Q: What surface of the target does the binder cover?

A: The target is a protein adenylyltransferase, or possibly one domain of it. The binder, a nanobody, lies across a helix with both greasy and polar side chains, a neighboring strand and nearby loops.

Q: Here is the target: MESKEEIICALKQQMPYLHQKYGVDKLALFGSFAKGNASRESDVDLVVEFNKTPGLRFMELAQHIEKTLGKKVDLLTPEGVRHIRVPKSRENIKKQMQYV

And here is the starting nanobody: QVQLQESGGGLVQPGGSLRLSCAASGRTFGIKAASWFRQAPGKEREFVATAIWRDGSTFYADSVQGRFTVSRDNAKNTVYLQMNSLKPEDTAVYYCAILARGPGYPSELYWGQGTQVTVSS

This is the structural model for those sequences.
Amino acid sequence: MESKEEIICALKQQMPYLHQKYGVDKLALFGSFAKGNASRESDVDLVVEFNKTPGLRFMELAQHIEKTLGKKVDLLTPEGVRHIRVPKSRENIKKQMQYV
Amino acid sequence: QVQLQESGGGLVQPGGSLRLSCAASGRTFGIKAASWFRQAPGKEREFVATAIWRDGSTFYADSVQGRFTVSRDNAKNTVYLQMNSLKPEDTAVYYCAILARGPGYPSELYWGQGTQVTVSS
């Protein structure tokens, strides 16, 4: 799975399951895959919004998405994005976000 | 490949404080998240707190919000749980869990052996 379009398609198909099992409300792609300049070794960067504090499900969600995509995944939250201290980095993420 | 060692547990009076540490050792390709869980006798293991390594986000169970603080030291691969205003209902074995990068996917979940916290008069 190597393109932004393939990743978004796979995640869209998963969204009902992610919502039901892990409480995912919204999921957005950012980073190298969202920009279209990812390599085969690039992580898939996602911002995840939950409807409730995830607890252990955060770690299980990360593992599940990695298995689904066959790629390494980093998960951020909207709260984490808001507290990124470098304003340019924070603004770049917001501009790159593509909701699934 | 990764071993976790919790420390800092003990006996403390109600209203007191303890600081738990969880140090990761062994070969890691980086930590993605660390969590604390606890289990009282006869109860299921319950979530306490999580720190996400990349963005510094933290999450807390409602029962500890405002009293407990999770933090991390990236250089030492260590996560901390500062527990203030302790109550008898906080008595449990506290477990550290770490989600760590491997050479591939998926990331691996590691658990510590636990440290006992007892809050009693």

How should I read the answers?

A: Every structure and every effect on binding is a computer prediction, with nothing measured. Numbering is sequential along each chain, not by an antibody scheme. Swaps are always in the binder, and each round is compared with the working design, the best so far.

Q: What does Ala33Asn + Tyr105Asn do?

A: Ala33, in CDR1, rests on the target's Phe58, and Tyr105, in CDR3, covers its Glu66, Gly70 and Lys71. The pair ranks far lower, with no reliable pose. Asparagine may be too polar beside Phe58 or too small to replace a ring, but the effects cannot be separated.

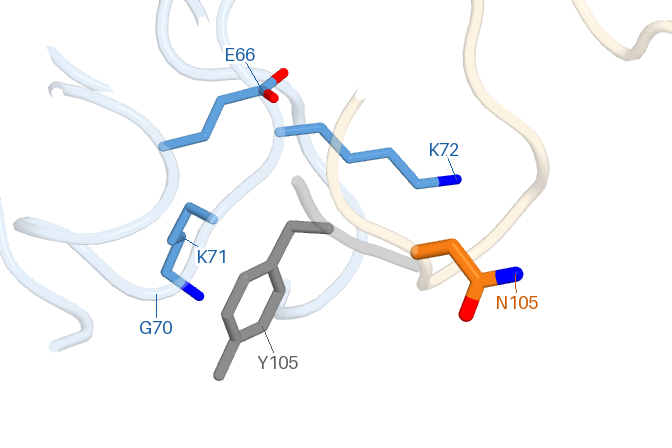
Tyr105Asn, overlaid on the earlier pose, near target Glu66, Gly70, Lys71 and Lys72, with the old side chain gray, the new orange and the target blue. The close-ups each come from a single predicted structure, whose polar contacts are dashed; a bond that most other predictions lack is treated as absent in the text.

Q: And Gly30Ser?

A: This CDR1 glycine has no lasting contact with the target. The ranking is essentially unchanged, and the swap is not kept. Serine finds no partner either, which probably explains the indifference.

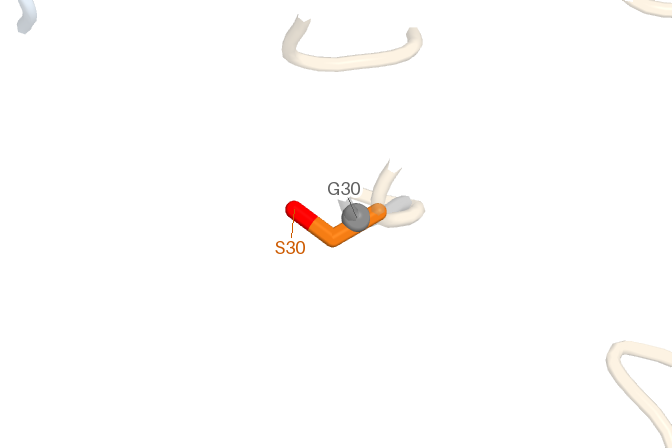
Gly30Ser, with no target residue near enough to draw.

Q: What about Ser35Arg + Ile98Phe?

A: Ser35 in CDR1 sits against the target's Met59, which Ile98 in CDR3 only grazes. The combination is computed to be strongly unfavorable. No dependable pose emerges; perhaps there is too little room for the added bulk.

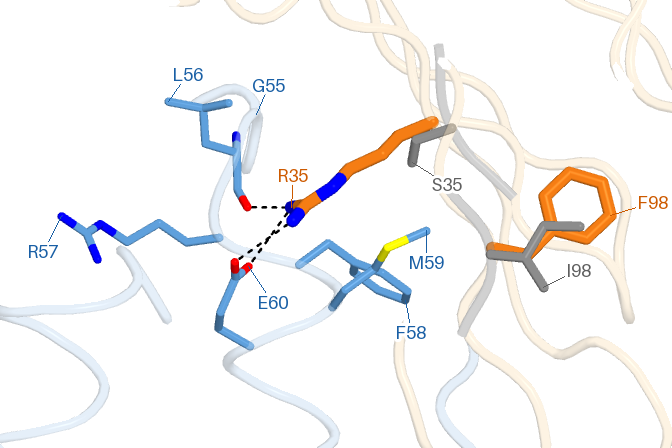
Ser35Arg + Ile98Phe near target Leu56, Phe58 and Met59.

Q: How does Lys32Leu + Leu99Tyr fare?

A: Lys32 in CDR1 forms a salt bridge with the target's Glu66 and a hydrogen bond to its Val73 backbone. Leu99 in CDR3 lies on the target's Met59 and Gln63. This variant ranks much lower. Leu32 loses both bonds, while Tyr99 adds target Ala62 and a hydrogen bond to Glu66. Either the lost bonds or the larger ring could be responsible.

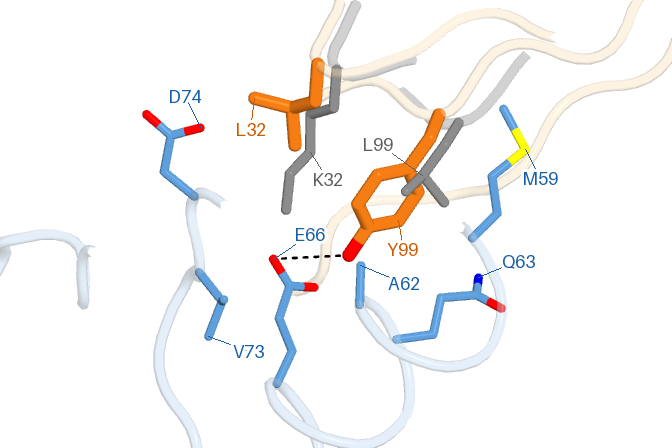
Lys32Leu + Leu99Tyr near target Met59, Ala62, Gln63, Glu66 and Val73.

Q: What happens with Asp55Tyr?

A: Asp55, in CDR2, touches the target's Leu76 and Gly80 and hydrogen-bonds to its Thr77 backbone. The swap is computed to be favorable and enters the working design. Tyrosine reaches target Phe30, Leu76, Ile84, Ser89 and Ile93. This mostly hydrophobic patch probably suits an aromatic ring better than a short, charged side chain.

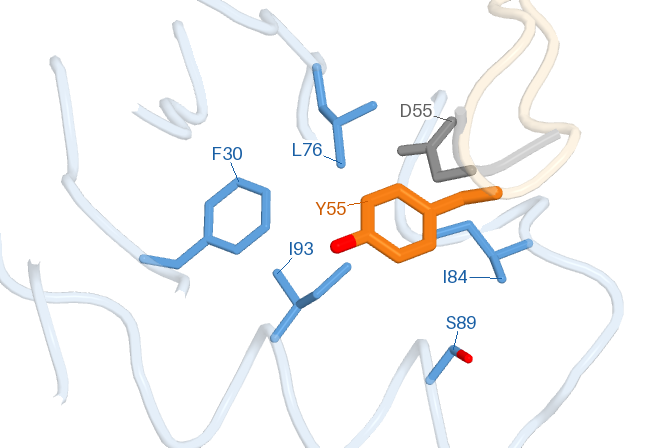
Asp55Tyr, with the old binder overlaid on the new pose, near target Phe30, Leu76, Ile84, Ser89 and Ile93.

Q: And Lys32Leu + Leu109Ile?

A: Lys32 still bonds to the target's Glu66 and Val73, while Leu109 in CDR3 leans on its Met59. The pair ranks higher, and both are kept. Leu32 makes only glancing contact, and Ile109 spans target Met59 and Gln63, possibly a better fit to the helix. Lysine's bonds look dispensable here, which casts suspicion on Leu99Tyr earlier, although the background differs.

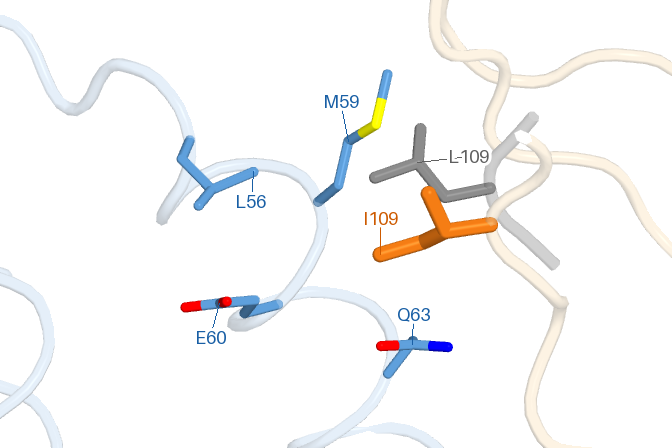
Leu109Ile near target Leu56, Met59, Glu60 and Gln63.

Q: What comes of Glu108Gly + Ile109Val?

A: Glu108 in CDR3 brushes the target's Gln63, and Ile109 contacts both that residue and Met59. Together the swaps are computed to be unfavorable. Valine keeps only Met59, and Gly108 stays marginal. Reduced packing or a floppier loop could account for it.

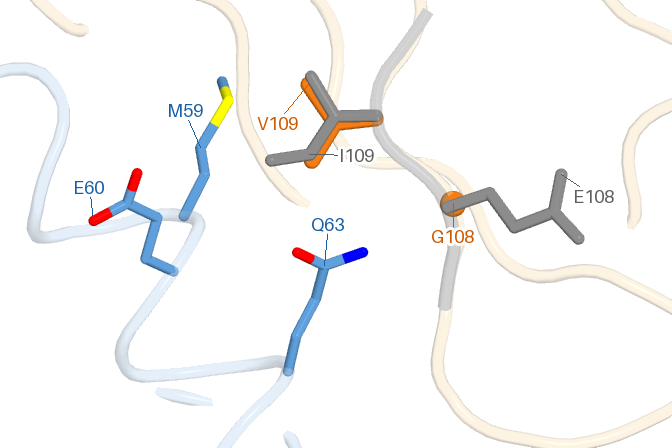
Glu108Gly + Ile109Val near target Met59, Glu60 and Gln63.

Q: How about Ala34Ser + Ser35Thr?

A: In the working design, both CDR1 residues just skim the target's Met59. The variant ranks lower. Their replacements touch it just as lightly, so the local contacts offer no explanation.

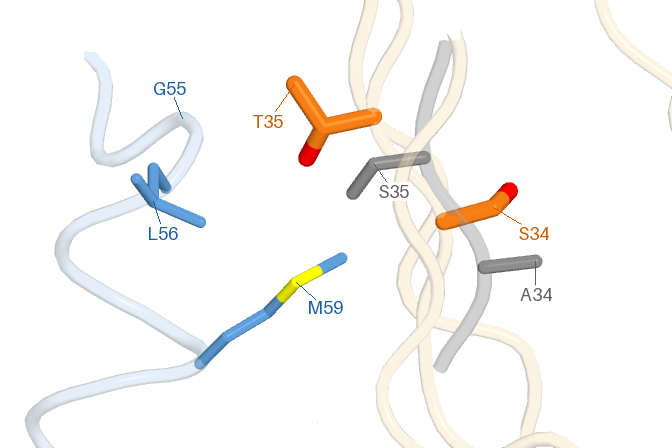
Ala34Ser + Ser35Thr near target Gly55, Leu56 and Met59.

Q: What does Ser107Asn + Ile109His do?

A: Ser107 in CDR3 hydrogen-bonds through its backbone to the target's Gln63 and Glu66, and through its hydroxyl to Glu66. Ile109 sits on target Met59 and Gln63. The result ranks far lower and lacks a trustworthy pose. Larger polar side chains may disturb this stretch's fit against the helix.

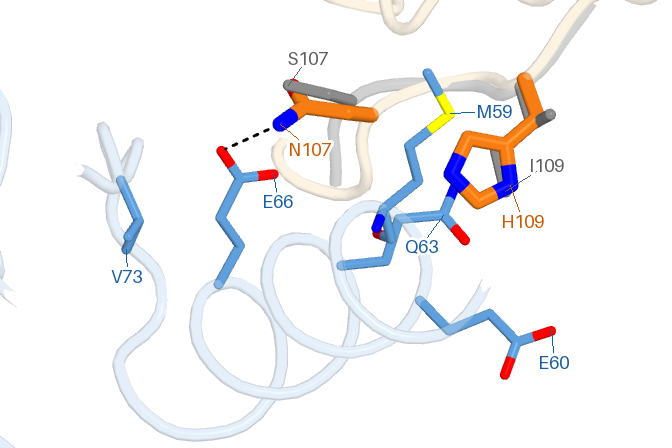
Ser107Asn + Ile109His near target Met59, Gln63 and Glu66.

Q: And Ser107Gly alone?

A: Serine brings those same backbone and hydroxyl bonds. Replacing it is computed to be unfavorable. Glycine keeps the backbone bonds but loses the side-chain bond to target Glu66, suggesting that the hydroxyl matters, though extra flexibility may contribute.

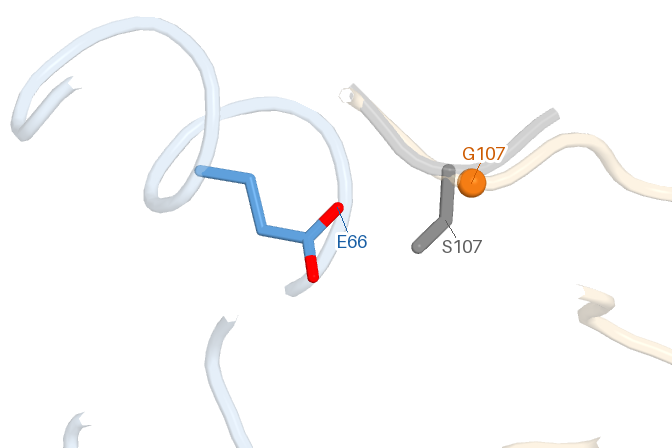
Ser107Gly beside target Glu66.

Q: What about Ser57Gly + Pro106Leu?

A: Ser57 in CDR2 grazes the target's Thr77 and Gly80, and Pro106 in CDR3 rests on its Gln63 and Lys67. This pair ranks higher and joins the working design. Leu106 lies along target Glu66 and Lys67, whose carbon stems can accept hydrophobic packing. Gly57 hardly touches anything, but the binder's neighboring Thr58 gains a backbone hydrogen bond to target Glu79. Either change could supply the benefit.

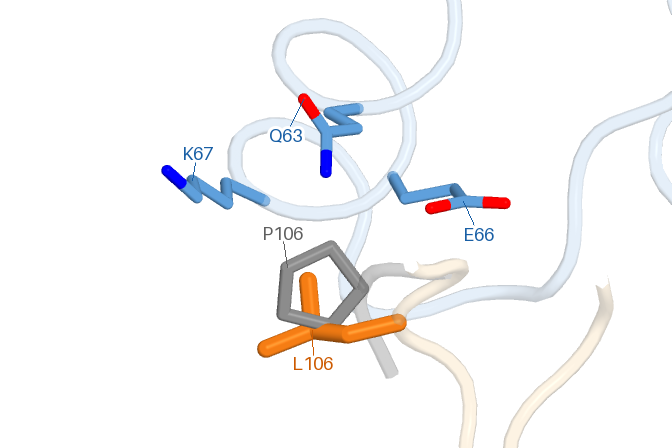
Pro106Leu near target Gln63, Glu66 and Lys67.

Q: How does Tyr55Asn + Leu106Phe turn out?

A: Tyr55 covers the target's Leu76, Ile84 and Ile93, and Leu106 its Glu66 and Lys67. The change is computed to be highly unfavorable. Phe106 retains leucine's partners, whereas Asn55 loses both isoleucines, despite bonding to the target's Gly80 backbone. Uncovering the hydrophobic patch is the likelier cause, though it is not isolated.

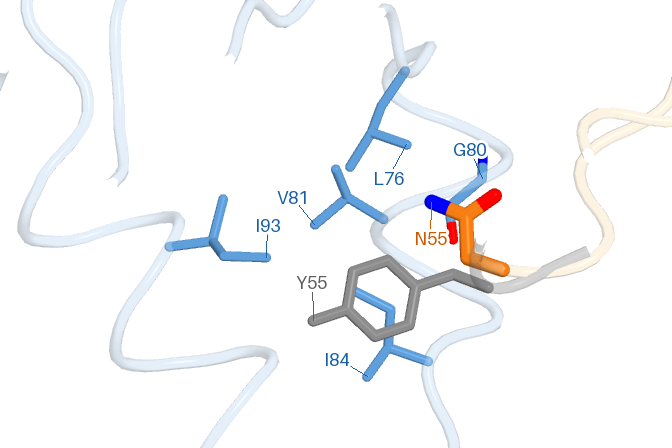
Tyr55Asn near target Leu76, Gly80, Ile84 and Ile93.

Q: And Ala97Asn?

A: Ala97, at the base of CDR3, scarcely reaches the target's Met59. The swap ranks lower. Asparagine presses more closely on Met59, but a polar amide may be poorly satisfied against that greasy side chain.

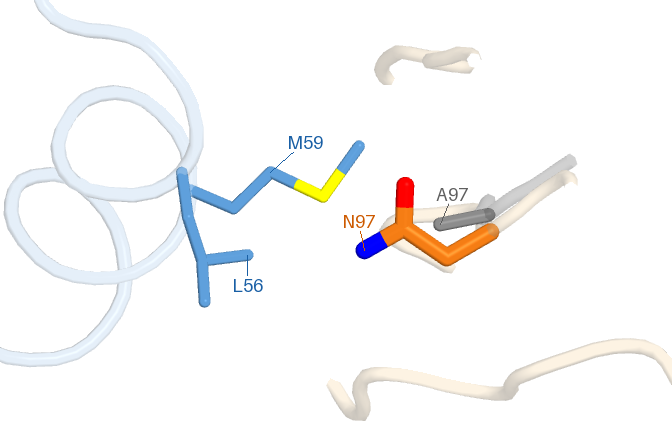
Ala97Asn near target Leu56 and Met59.

Q: What happens with Leu32Phe + Arg54Phe?

A: Leu32 brushes the target's Glu66, Val73 and Asp74, while Arg54 in CDR2 forms salt bridges with its Asp45 and Asp74. The variant falls much lower in rank. Phe32 meets target Ala62 and Val73 through Leu75, but Phe54 has no stable partner. Losing the charge pairing is a plausible cause, as is crowding at position 32.

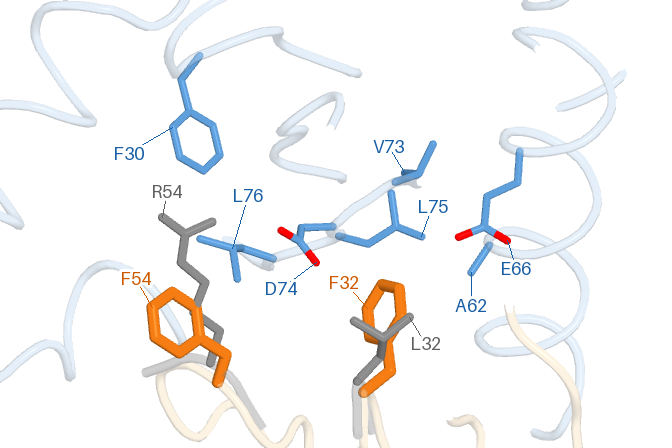
Leu32Phe + Arg54Phe near target Ala62, Val73, Asp74 and Leu75.

Q: What about Leu32Tyr + Tyr105Phe?

A: Leu32 makes the same light contacts, and Tyr105 lies over the target's Glu66 and Gly70 through Lys72. These swaps are computed to be very unfavorable. Phe105 keeps those partners, and Tyr32 gains packing plus hydrogen bonds to the target's Val73 and Leu75 backbone. However, the binder's Ile52 loses target Leu76, and its Tyr55 loses target Ile93. A ring at 32 might displace CDR2, or the hydroxyl at 105 might matter.

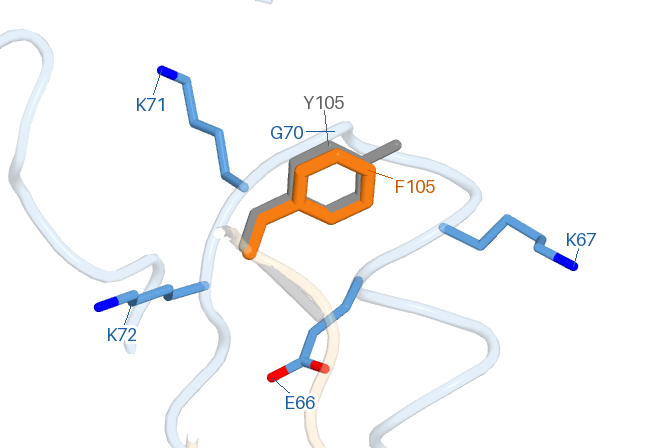
Tyr105Phe near target Glu66, Gly70, Lys71 and Lys72.

Q: And Tyr105Phe + Ile109Asp?

A: Tyr105 covers that same stretch, and Ile109 the target's Met59 and Gln63. This design ranks far lower. Phe105 again keeps its partners, while Asp109 hydrogen-bonds to Gln63 but abandons Met59. A charge probably suits that spot poorly, although Tyr105Phe, shared with the previous round, remains a suspect.

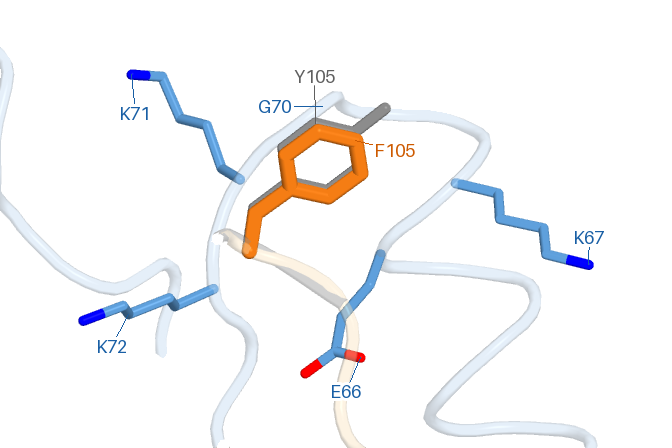
Tyr105Phe beside target Glu66, Lys67 and Gly70 through Lys72.

Q: How does Leu99Tyr + Ile109Trp do?

A: Both original residues contact the target's Met59, and Ile109 also meets its Gln63. The pair is computed to be strongly unfavorable, with no credible pose. Two large rings may overcrowd the helix, consistent with the earlier suspicion of Tyr99.

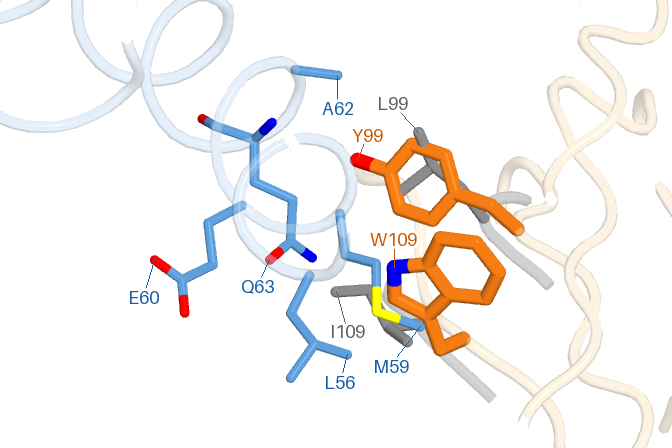
Leu99Tyr + Ile109Trp near target Met59, Ala62 and Gln63.

Q: What does Leu32Ser + Gly104Glu bring?

A: Leu32 skims the target's Glu66, Val73 and Asp74, and Gly104 in CDR3 grazes its Lys72. The variant ranks lower. Ser32 stays peripheral, and Glu104 makes no lasting contact, even with that lysine. The binder's Thr58 loses its bond to target Glu79, but the contacts do not settle the cause.

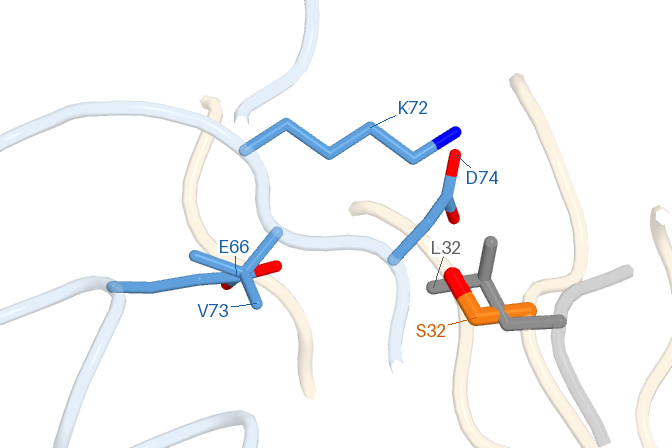
Leu32Ser near target Glu66, Lys72, Val73 and Asp74.

Q: Which design comes out best?

A: The one carrying Lys32Leu + Asp55Tyr + Ser57Gly + Pro106Leu + Leu109Ile. It ranks far higher than the start, with a confidently predicted interface.

Its sequence is: QVQLQESGGGLVQPGGSLRLSCAASGRTFGILAASWFRQAPGKEREFVATAIWRYGGTFYADSVQGRFTVSRDNAKNTVYLQMNSLKPEDTAVYYCAILARGPGYLSEIYWGQGTQVTVSS

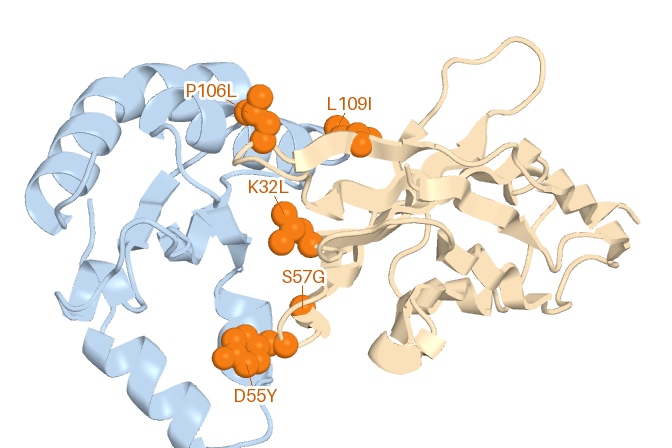
The final complex, with the target pale blue, the binder pale orange and the changed side chains as orange spheres.

Q: What does this target want from a binder?

A: The predictions favor an aromatic residue at binder position 55 over the target's Leu76, Ile84 and Ile93, and a serine at 107 bonding to its Glu66. Each is supported by a single swap.

Paired swaps suggest keeping Arg54 opposite the target's Asp45 and Asp74, Tyr105 over its loop around Lys71, and medium-sized aliphatic residues at binder positions 32, 99, 106 and 109. The binder's Phe37, Phe47, Ile52, Phe59 and Trp111 supply further packing between target Thr53 and Phe58, and its Arg101 pairs with target Asp43, though none of these is varied.

The predictions argue against crowding the target's Met59 with bulky or more polar side chains, against rings at binder position 32, and against trading hydrophobic cover for a hydrogen bond.